# Edits to a minibinder against cytochrome c553

The target is cytochrome c553 (soluble cytochrome f) from Campylobacter.

Target sequence: MKIYHIATAVLALNFSLLAADGAAIYKKCAACHGEKADVKYANKVPALTSISKEDRIKALQGYKDGSNNNFGMGKVMQLHAKNLSDEDMATVSEYIDSLK

Starting binder sequence: SSRRRRLLRRIRRIKRKFRRLRQRILDKLFEAEAAGDEELEERALEAHARAVDAVAEMLALARQLTDEAVRRAEEVYRRAKQEVAPFLQ

A model of the two together, with the target as the first chain:
């Protein structure tokens, strides 16, 4: 009888791992974009929550490869994007969507 | 509570000061790019990256929302401003 009560507690852990990954990637981004991704940085870069999930990923890919200089921020953002994998970009963009 | 409101007001002021400091660095970056001055551009990028790290440290302290943590967050700003002052001249 006691064994059944212990086993039911394990199912609740799956959800938090995905949120922690996106939150961990986003931690550095918050300095510029805000803890809720709602800051218009330098009066130029729109709030990340106002951009679609897919467009955020495309923007990050362009920053990483140097093709994106939107708002004059390309070199700044390339420094932050250069070590992000495509999976990281998808994960952090989904996390930002959860902040809306 | 009045204490909580006073702490939040101090944090808002630090954030505003950091925004102004980073904007001054970005203005130097844009001037360097327009002039084709690659050395100044690299210095501006480095200064901006260091200011971003300082903001991250300040935010971590500010989340604690105590008098001691906010005092330390104010010190983070003063140190960051002193470190970039030669660059901004």
């Amino acid at each position: 009888m006691k064994i059944y009560h212990i086993a039911t507690a394990v199912l609740a852990l799956n959800f938090s791992l995905l949120a922690a990954d996106g939150a961990a990637i986003y931690k550095k981004c918050a300095a510029c974009h805000g803890e809720k991704a709602d800051v218009k940085y330098a009066n130029k870069v729109p709030a990340l929550t106002s951009i679609s999930k897919e467009d955020r990923i495309k923007a990050l890919q362009g920053y990483k490869d140097g093709s994106n200089n939107n708002f004059g921020m390309g070199k700044v953002m390339q420094l932050h994007a250069k070590n992000l994998s495509d999976e990281d970009m998808a994960t952090v963009s989904e996390y930002i969507d959860s902040l809306k | 509570s009045s204490r909580r409101r006073r702490l939040l007001r101090r944090i808002r002021r630090i954030k505003r000061k950091f925004r102004r400091l980073r904007q001054r660095i970005l203005d130097k970056l844009f001037e360097a790019e327009a002039a084709g001055d690659e050395e100044l551009e690299e210095r501006a990028l480095e200064a901006h990256a260091r200011a971003v790290d300082a903001v991250a440290e300040m935010l971590a302290l500010a989340r604690q929302l105590t008098d001691e943590a906010v005092r330390r967050a104010e010190e983070v700003y003063r140190r960051a401003k002193q470190e970039v002052a030669p660059f901004l001249q």

All structures and binding effects here are computed rather than measured, and may be mistaken.

## Tyrosine in place of Val55

With tyrosine in place of Val55, on the binder's second helix, the variant is a poorer predicted binder than the starting design, which remains the baseline. Valine rests against the target's Ala31, and tyrosine finds no further partner, while the binder's nearby Val52 loses contact with the target's Cys32. The larger ring probably holds this stretch of helix away from the surface.

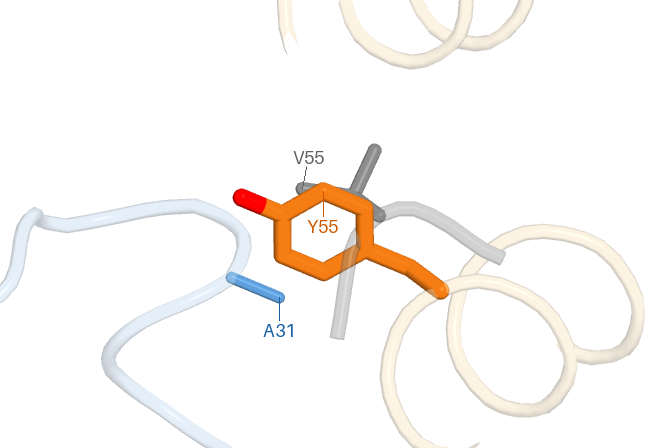
Tyrosine in place of Val55 beside the target's Ala31, with the old side chain gray, the new one orange and the target blue. Only one of the repeated predictions is pictured each time, with dashes for its possible hydrogen bonds; the description keeps to bonds found in a majority of the models.

## Methionine in place of Phe30, lysine in place of Arg63

Methionine in place of Phe30 on the first helix, together with lysine in place of Arg63 on the second, gives a poorer predicted binder, and neither edit is kept. Lysine preserves the salt bridge to the target's Glu35. Methionine gives up the phenyl ring's packing against the target's Met73 and only grazes its Lys44. That loss is the likelier cause, although the edits are not tested separately.

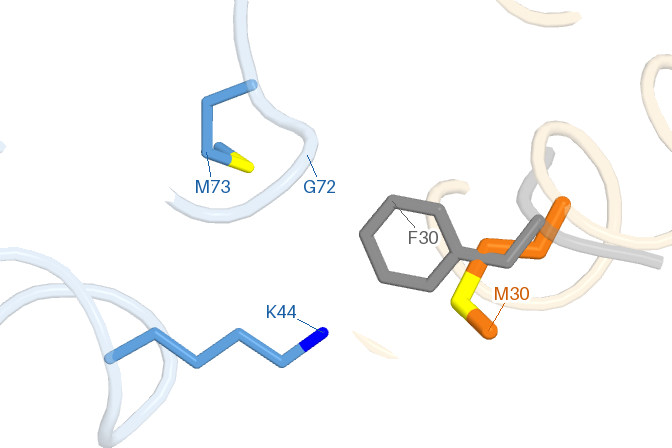
Methionine in place of Phe30, with the target's Lys44, Gly72 and Met73.

## Valine in place of Ala51, arginine in place of Glu74

The variant with valine in place of Ala51 on the second helix and arginine in place of Glu74 on the third is a poorer predicted binder, so the baseline stands. Neither position makes lasting contact with the target, before or after. The binder's His48 stops packing against the target's Tyr41, but the contacts offer no direct explanation.

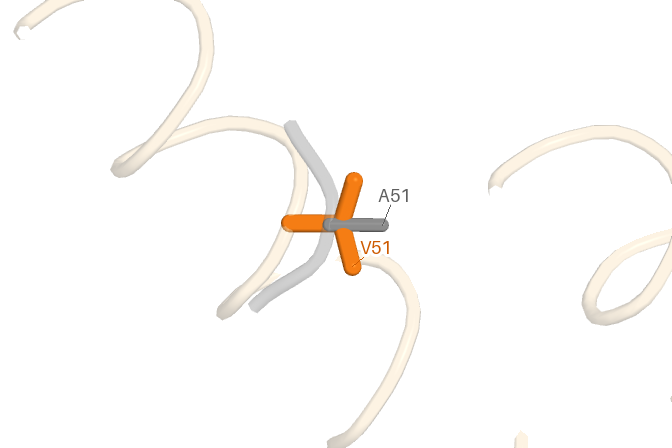
Valine in place of Ala51, with no target residue near enough to be drawn.

## Tryptophan in place of Phe30

Tryptophan in place of Phe30 makes a better predicted binder, which becomes the baseline. Where phenylalanine lies against the target's Met73, tryptophan lies against its Lys44 and forms a hydrogen bond to the backbone of its Gly72. An indole offers both a broad face for the aliphatic part of a lysine and an NH donor that a phenyl ring lacks. This combination plausibly suits a site formed by target loops, where backbone groups are often available.

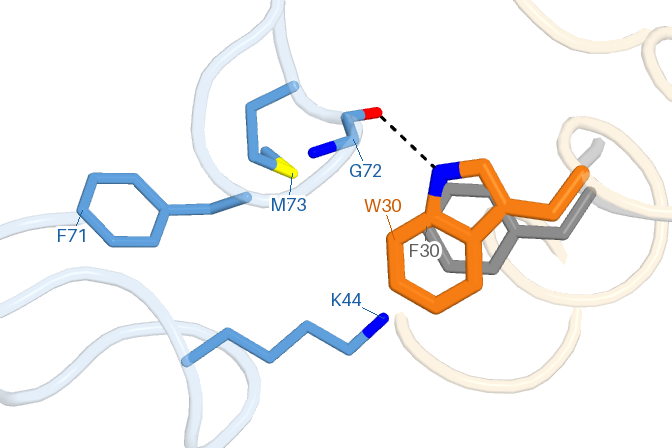
Tryptophan in place of Phe30, among the target's Lys44, Phe71, Gly72 and Met73.

## Leucine in place of Arg22

With leucine in place of Arg22 on the first helix, predicted binding is about the same, and the baseline keeps arginine. Both side chains pack against the target's Tyr41, but leucine cannot make arginine's hydrogen bond to the target backbone at Ala31. Elsewhere, the binder's Leu59 meets the target's Ala30, and the binder's His48 loses its packing with Tyr41. The gains and losses appear to cancel.

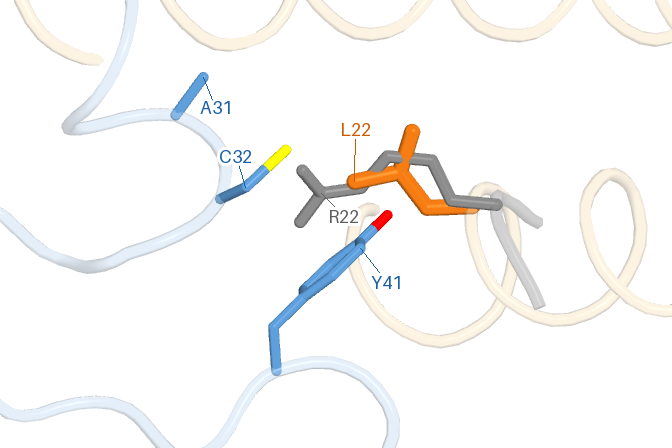
Leucine in place of Arg22, with the target's Ala31, Cys32 and Tyr41.

## Tyrosine in place of Glu41

Tyrosine in place of the binder's Glu41, on the second helix, yields a poorer predicted binder and is dropped. Glutamate both lies along the target's Lys75 and pairs with its positive charge. The neutral ring preserves the packing but forfeits the salt bridge, which suggests that charge is an important part of what this position contributes.

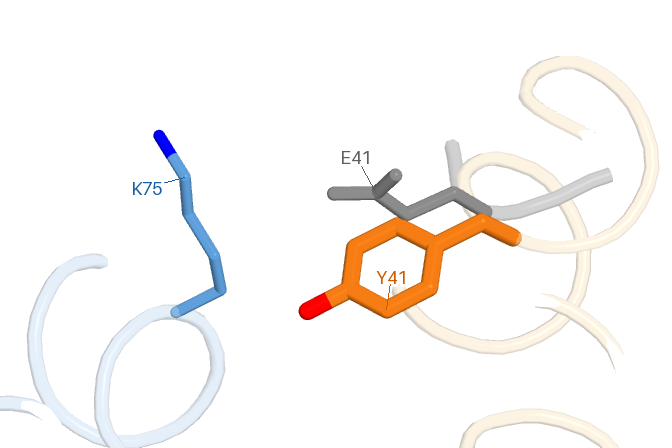
Tyrosine in place of the binder's Glu41, next to the target's Lys75.

## Valine in place of Leu26

The variant carrying valine in place of Leu26, on the first helix, is a poorer predicted binder, and leucine stays. Leucine spans the target's Tyr41 and Met73, whereas the shorter valine reaches only Met73. New contacts from the binder's Gln23 and Trp30 to the target's Ala42 and Met73, respectively, do not compensate. Reach seems to matter here, and valine's lower helix propensity may add to the cost.

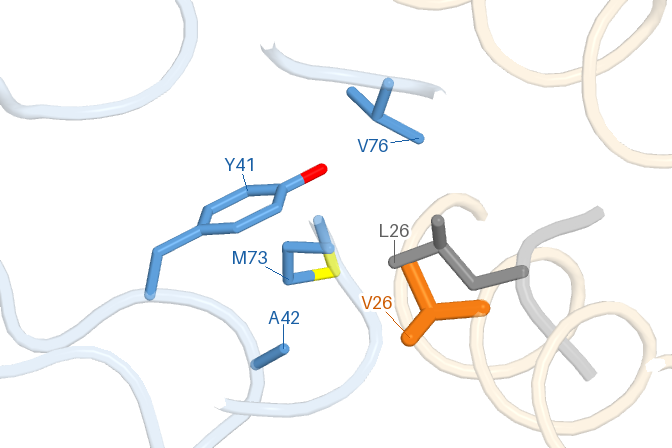
Valine in place of Leu26, with the target's Tyr41, Ala42, Met73 and Val76.

## Alanine in place of Glu31, valine in place of Ala56, isoleucine in place of Val70

Alanine in place of Glu31, valine in place of Ala56 and isoleucine in place of Val70, one on each helix, together give a better predicted binder. All three enter the baseline. Binder positions 31 and 70 have no persistent target contact in either form. Ala56 only brushes the target's Ala31, whereas valine settles against the target's Lys28, as the binder's Val52 now does too. Added nonpolar contact along the lysine's hydrocarbon chain is a reasonable explanation, but no variant isolates it.

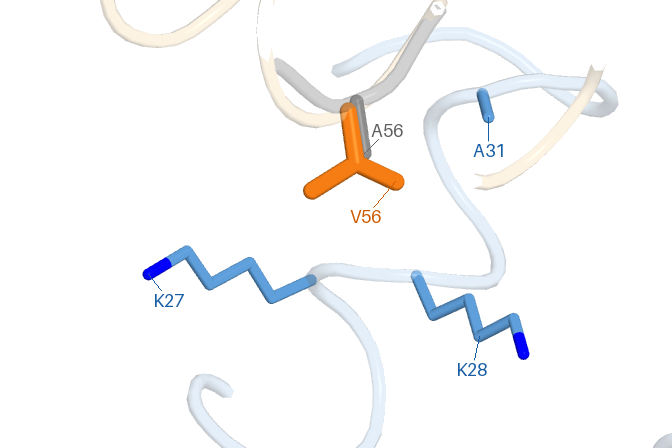
Valine in place of Ala56, with the target's Lys27, Lys28 and Ala31.

## Aspartate in place of Trp30, arginine in place of His48

With aspartate in place of Trp30 and arginine in place of His48, the variant is a far poorer predicted binder and is set aside. In the baseline, Trp30 engages the target's Lys44 and Gly72, while His48, on the second helix, packs against and hydrogen-bonds to the target's Tyr41. The variant cannot be placed reliably on the target, so its contacts are unknown. Exchanging both rings for charged groups may remove support from two helices at once, though the share of each edit is unclear.

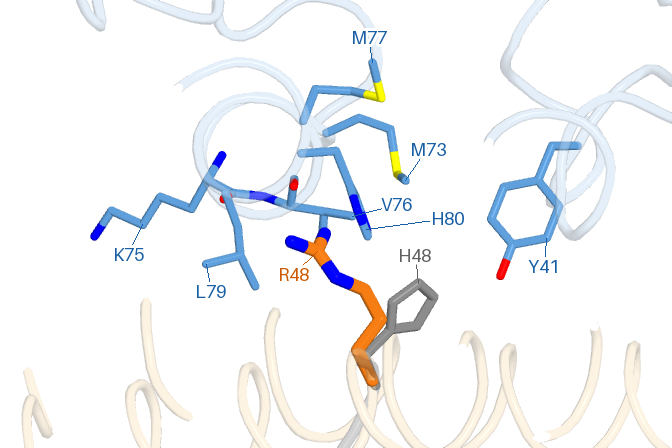
Arginine in place of His48, overlaid on the baseline's pose, with target residues including Tyr41, Met73, Val76 and His80.

## Methionine in place of Arg19, aspartate in place of Ala49

Methionine in place of Arg19 on the first helix and aspartate in place of Ala49 on the second produce a better predicted binder, and both are carried forward. Neither original residue engages the target consistently. Methionine now lays its flexible, nonpolar chain against the target's Tyr41, and aspartate forms a salt bridge with the target's Lys28 while touching its Leu79. The binder's Val56 also reaches the target's Lys27. Each edit adds a chemically matched contact, so either or both could account for the gain.

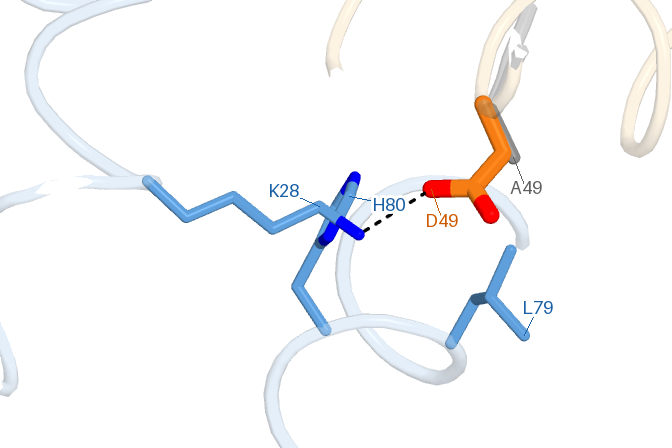
Aspartate in place of Ala49, with the target's Lys28, Leu79 and His80.

## Glutamate in place of Lys15, phenylalanine in place of Asp49

Combining glutamate in place of Lys15, on the first helix, with phenylalanine in place of Asp49 gives a poorer predicted binder, and the baseline is unchanged. Lys15 has a faint contact with the target's Glu35, which the like-charged glutamate does not maintain. Phenylalanine packs against the target's Leu79 and His80 but cannot form the salt bridge to its Lys28. The binder's Leu45 and Val52 gain contacts with Leu79 and His80, respectively, as its Val56 leaves the target's Lys27. The extra packing apparently fails to repay the less favorable charges, although either edit could be responsible.

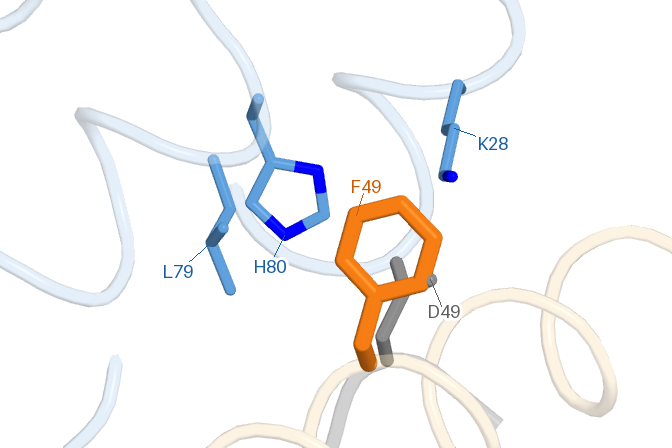
Phenylalanine in place of Asp49, with the target's Lys28, Leu79 and His80.

## Leucine in place of Arg22, histidine in place of Leu59

The variant with leucine in place of Arg22 and histidine in place of Leu59 is a better predicted binder and becomes the baseline. Leu22 again keeps contact with the target's Tyr41 and gives up the hydrogen bond to its Ala31, and the binder's His48 again stops packing against Tyr41. On the second helix, histidine retains leucine's contact with the target's Ala30 and extends to its Glu35, a suitable neighbor for a polar ring. The binder's Lys15 gains a salt bridge to Glu35, and its Val52 meets the target's Ala31.

Since leucine at position 22 makes little difference alone, His59 or the combination probably supplies the gain. That comparison rests on an earlier baseline, however, so it does not settle the matter.

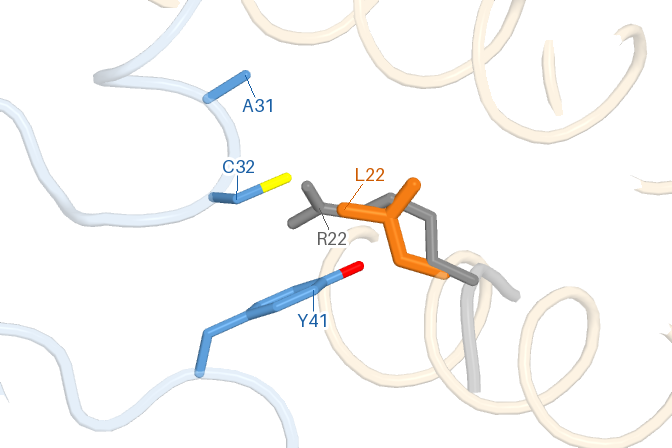
Leucine in place of Arg22, beside the target's Ala31, Cys32 and Tyr41.

## Phenylalanine in place of Leu45

Phenylalanine in place of Leu45, on the second helix, makes a far poorer predicted binder and is not adopted. Both side chains sit against the target's Lys75 and Val76, so the contact partners do not explain the size of the loss. A rigid, flat ring may fit this helical surface less well than leucine's branched tip.

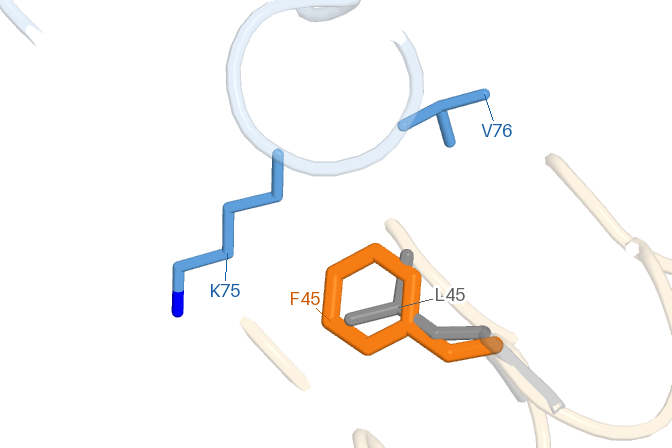
Phenylalanine in place of Leu45, with the target's Lys75 and Val76.

## Tyrosine in place of Leu45

With tyrosine in place of Leu45, the variant is also a far poorer predicted binder, and the baseline retains leucine. The target's Lys75 and Val76 remain the partners, and the binder's Gln23 picks up a contact with the target's Ala42. Because the ring fares badly with or without a hydroxyl, its bulk or shape is a likelier difficulty than its polarity.

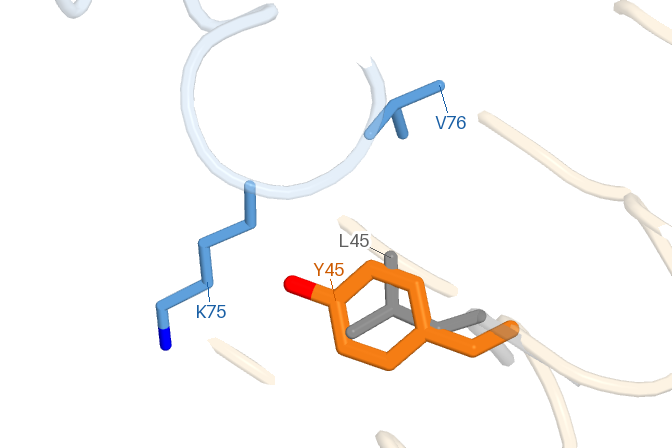
Tyrosine in place of Leu45, with the target's Lys75 and Val76.

## Leucine in place of Trp30

Leucine in place of Trp30 results in a poorer predicted binder, so tryptophan stays. Leucine merely skims the target's Gly72, losing both the backbone hydrogen bond and the packing against the target's Lys44.

The effects extend across the interface. The binder's Leu22 and His48 let go of the target's Tyr41, and its Asp49 loses the salt bridge to the target's Lys28. His48 instead touches the target's Val76 and hydrogen-bonds to its His80, which the binder's Val52 also meets. The indole may therefore help set how the whole binder sits.

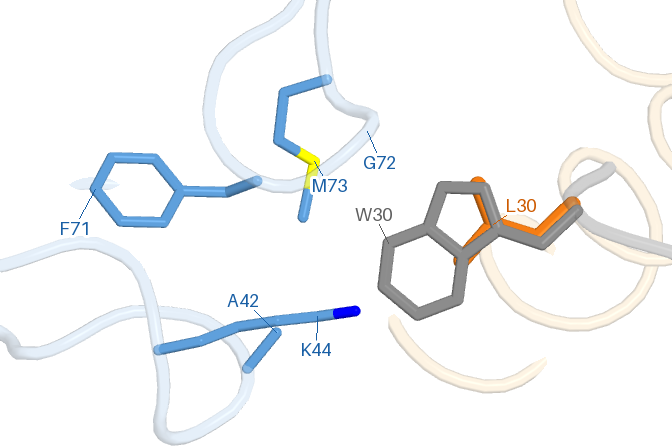
Leucine in place of Trp30, among the target's Ala42, Lys44, Phe71, Gly72 and Met73.

## Aspartate in place of Leu22, valine in place of Leu45

Aspartate in place of Leu22 and valine in place of Leu45 give a far poorer predicted binder, and neither is retained. Aspartate exchanges packing against the target's Tyr41 for a hydrogen bond to it. Valine keeps the target's Lys75 but touches its Leu79 instead of Val76. The binder's His48 again moves from Tyr41 to the target's Val76 and His80, its Val52 moves from the target's Ala31 to His80, and its Leu26 loses the target's Met73. The cost of desolvating a carboxylate and valine's shorter reach could both contribute, but their effects cannot be separated.

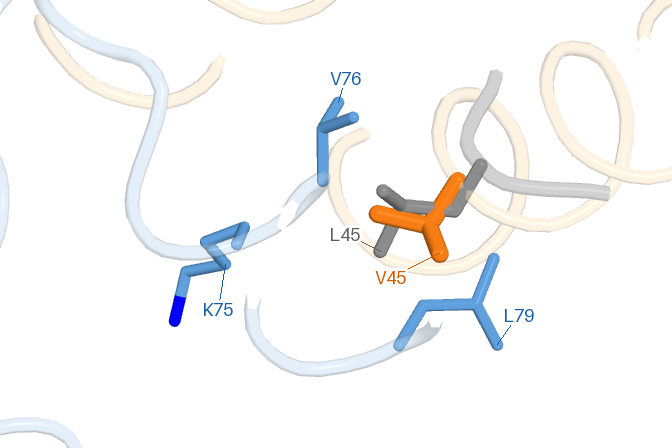
Valine in place of Leu45, with the target's Lys75, Val76 and Leu79.

## The final design and what the target favors

The best design is the baseline established by leucine in place of Arg22 and histidine in place of Leu59. It also carries Met19, Trp30, Ala31, Asp49, Val56 and Ile70 from earlier edits. It is a far better predicted binder than the starting design, and its interface is modelled with confidence.

Final binder sequence: SSRRRRLLRRIRRIKRKFMRLLQRILDKLWAAEAAGDEELEERALEAHDRAVDAVVEMHALARQLTDEAIRRAEEVYRRAKQEVAPFLQ

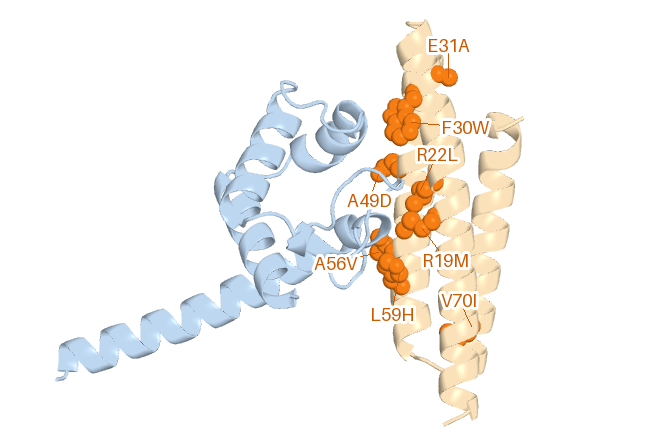
The whole final complex, with the target pale blue, the binder pale orange and the side chains that differ from the start as orange spheres.

On the binder's first helix, the predictions favor side chains long enough to pack around the target's Tyr41. Met19, Leu22 and Leu26 fill this role, with Leu26 also reaching the target's Met73, although arginine serves about as well at position 22 when compared alone. At position 30 they favor tryptophan, which combines packing against the target's Lys44 with a hydrogen bond to its Gly72 backbone.

On the second helix, they favor aliphatic residues of modest size: Leu45 against the target's Lys75 and Val76, and valines at 52, 55 and 56 over the patch formed by its Lys27, Lys28 and Ala31. Polar partners complete the interface. The binder's His48 hydrogen-bonds to the target's Tyr41, its Glu41 pairs with the target's Lys75, and its Asp49 and Asp53 pair with the target's Lys28. The target's Glu35 is met by the binder's His59 and Arg63, along with Lys15 from the first helix.

The predictions disfavor aromatic rings at binder position 45 most clearly, and also tyrosine at 41 or 55 and smaller side chains at 26 or 30. Aspartate at 22 or 30, valine at 45, arginine at 48, glutamate at 15 and phenylalanine at 49 are suspect, but only on the evidence of combined edits. Overall, the modelled surface rewards matched shape and charge more than added bulk.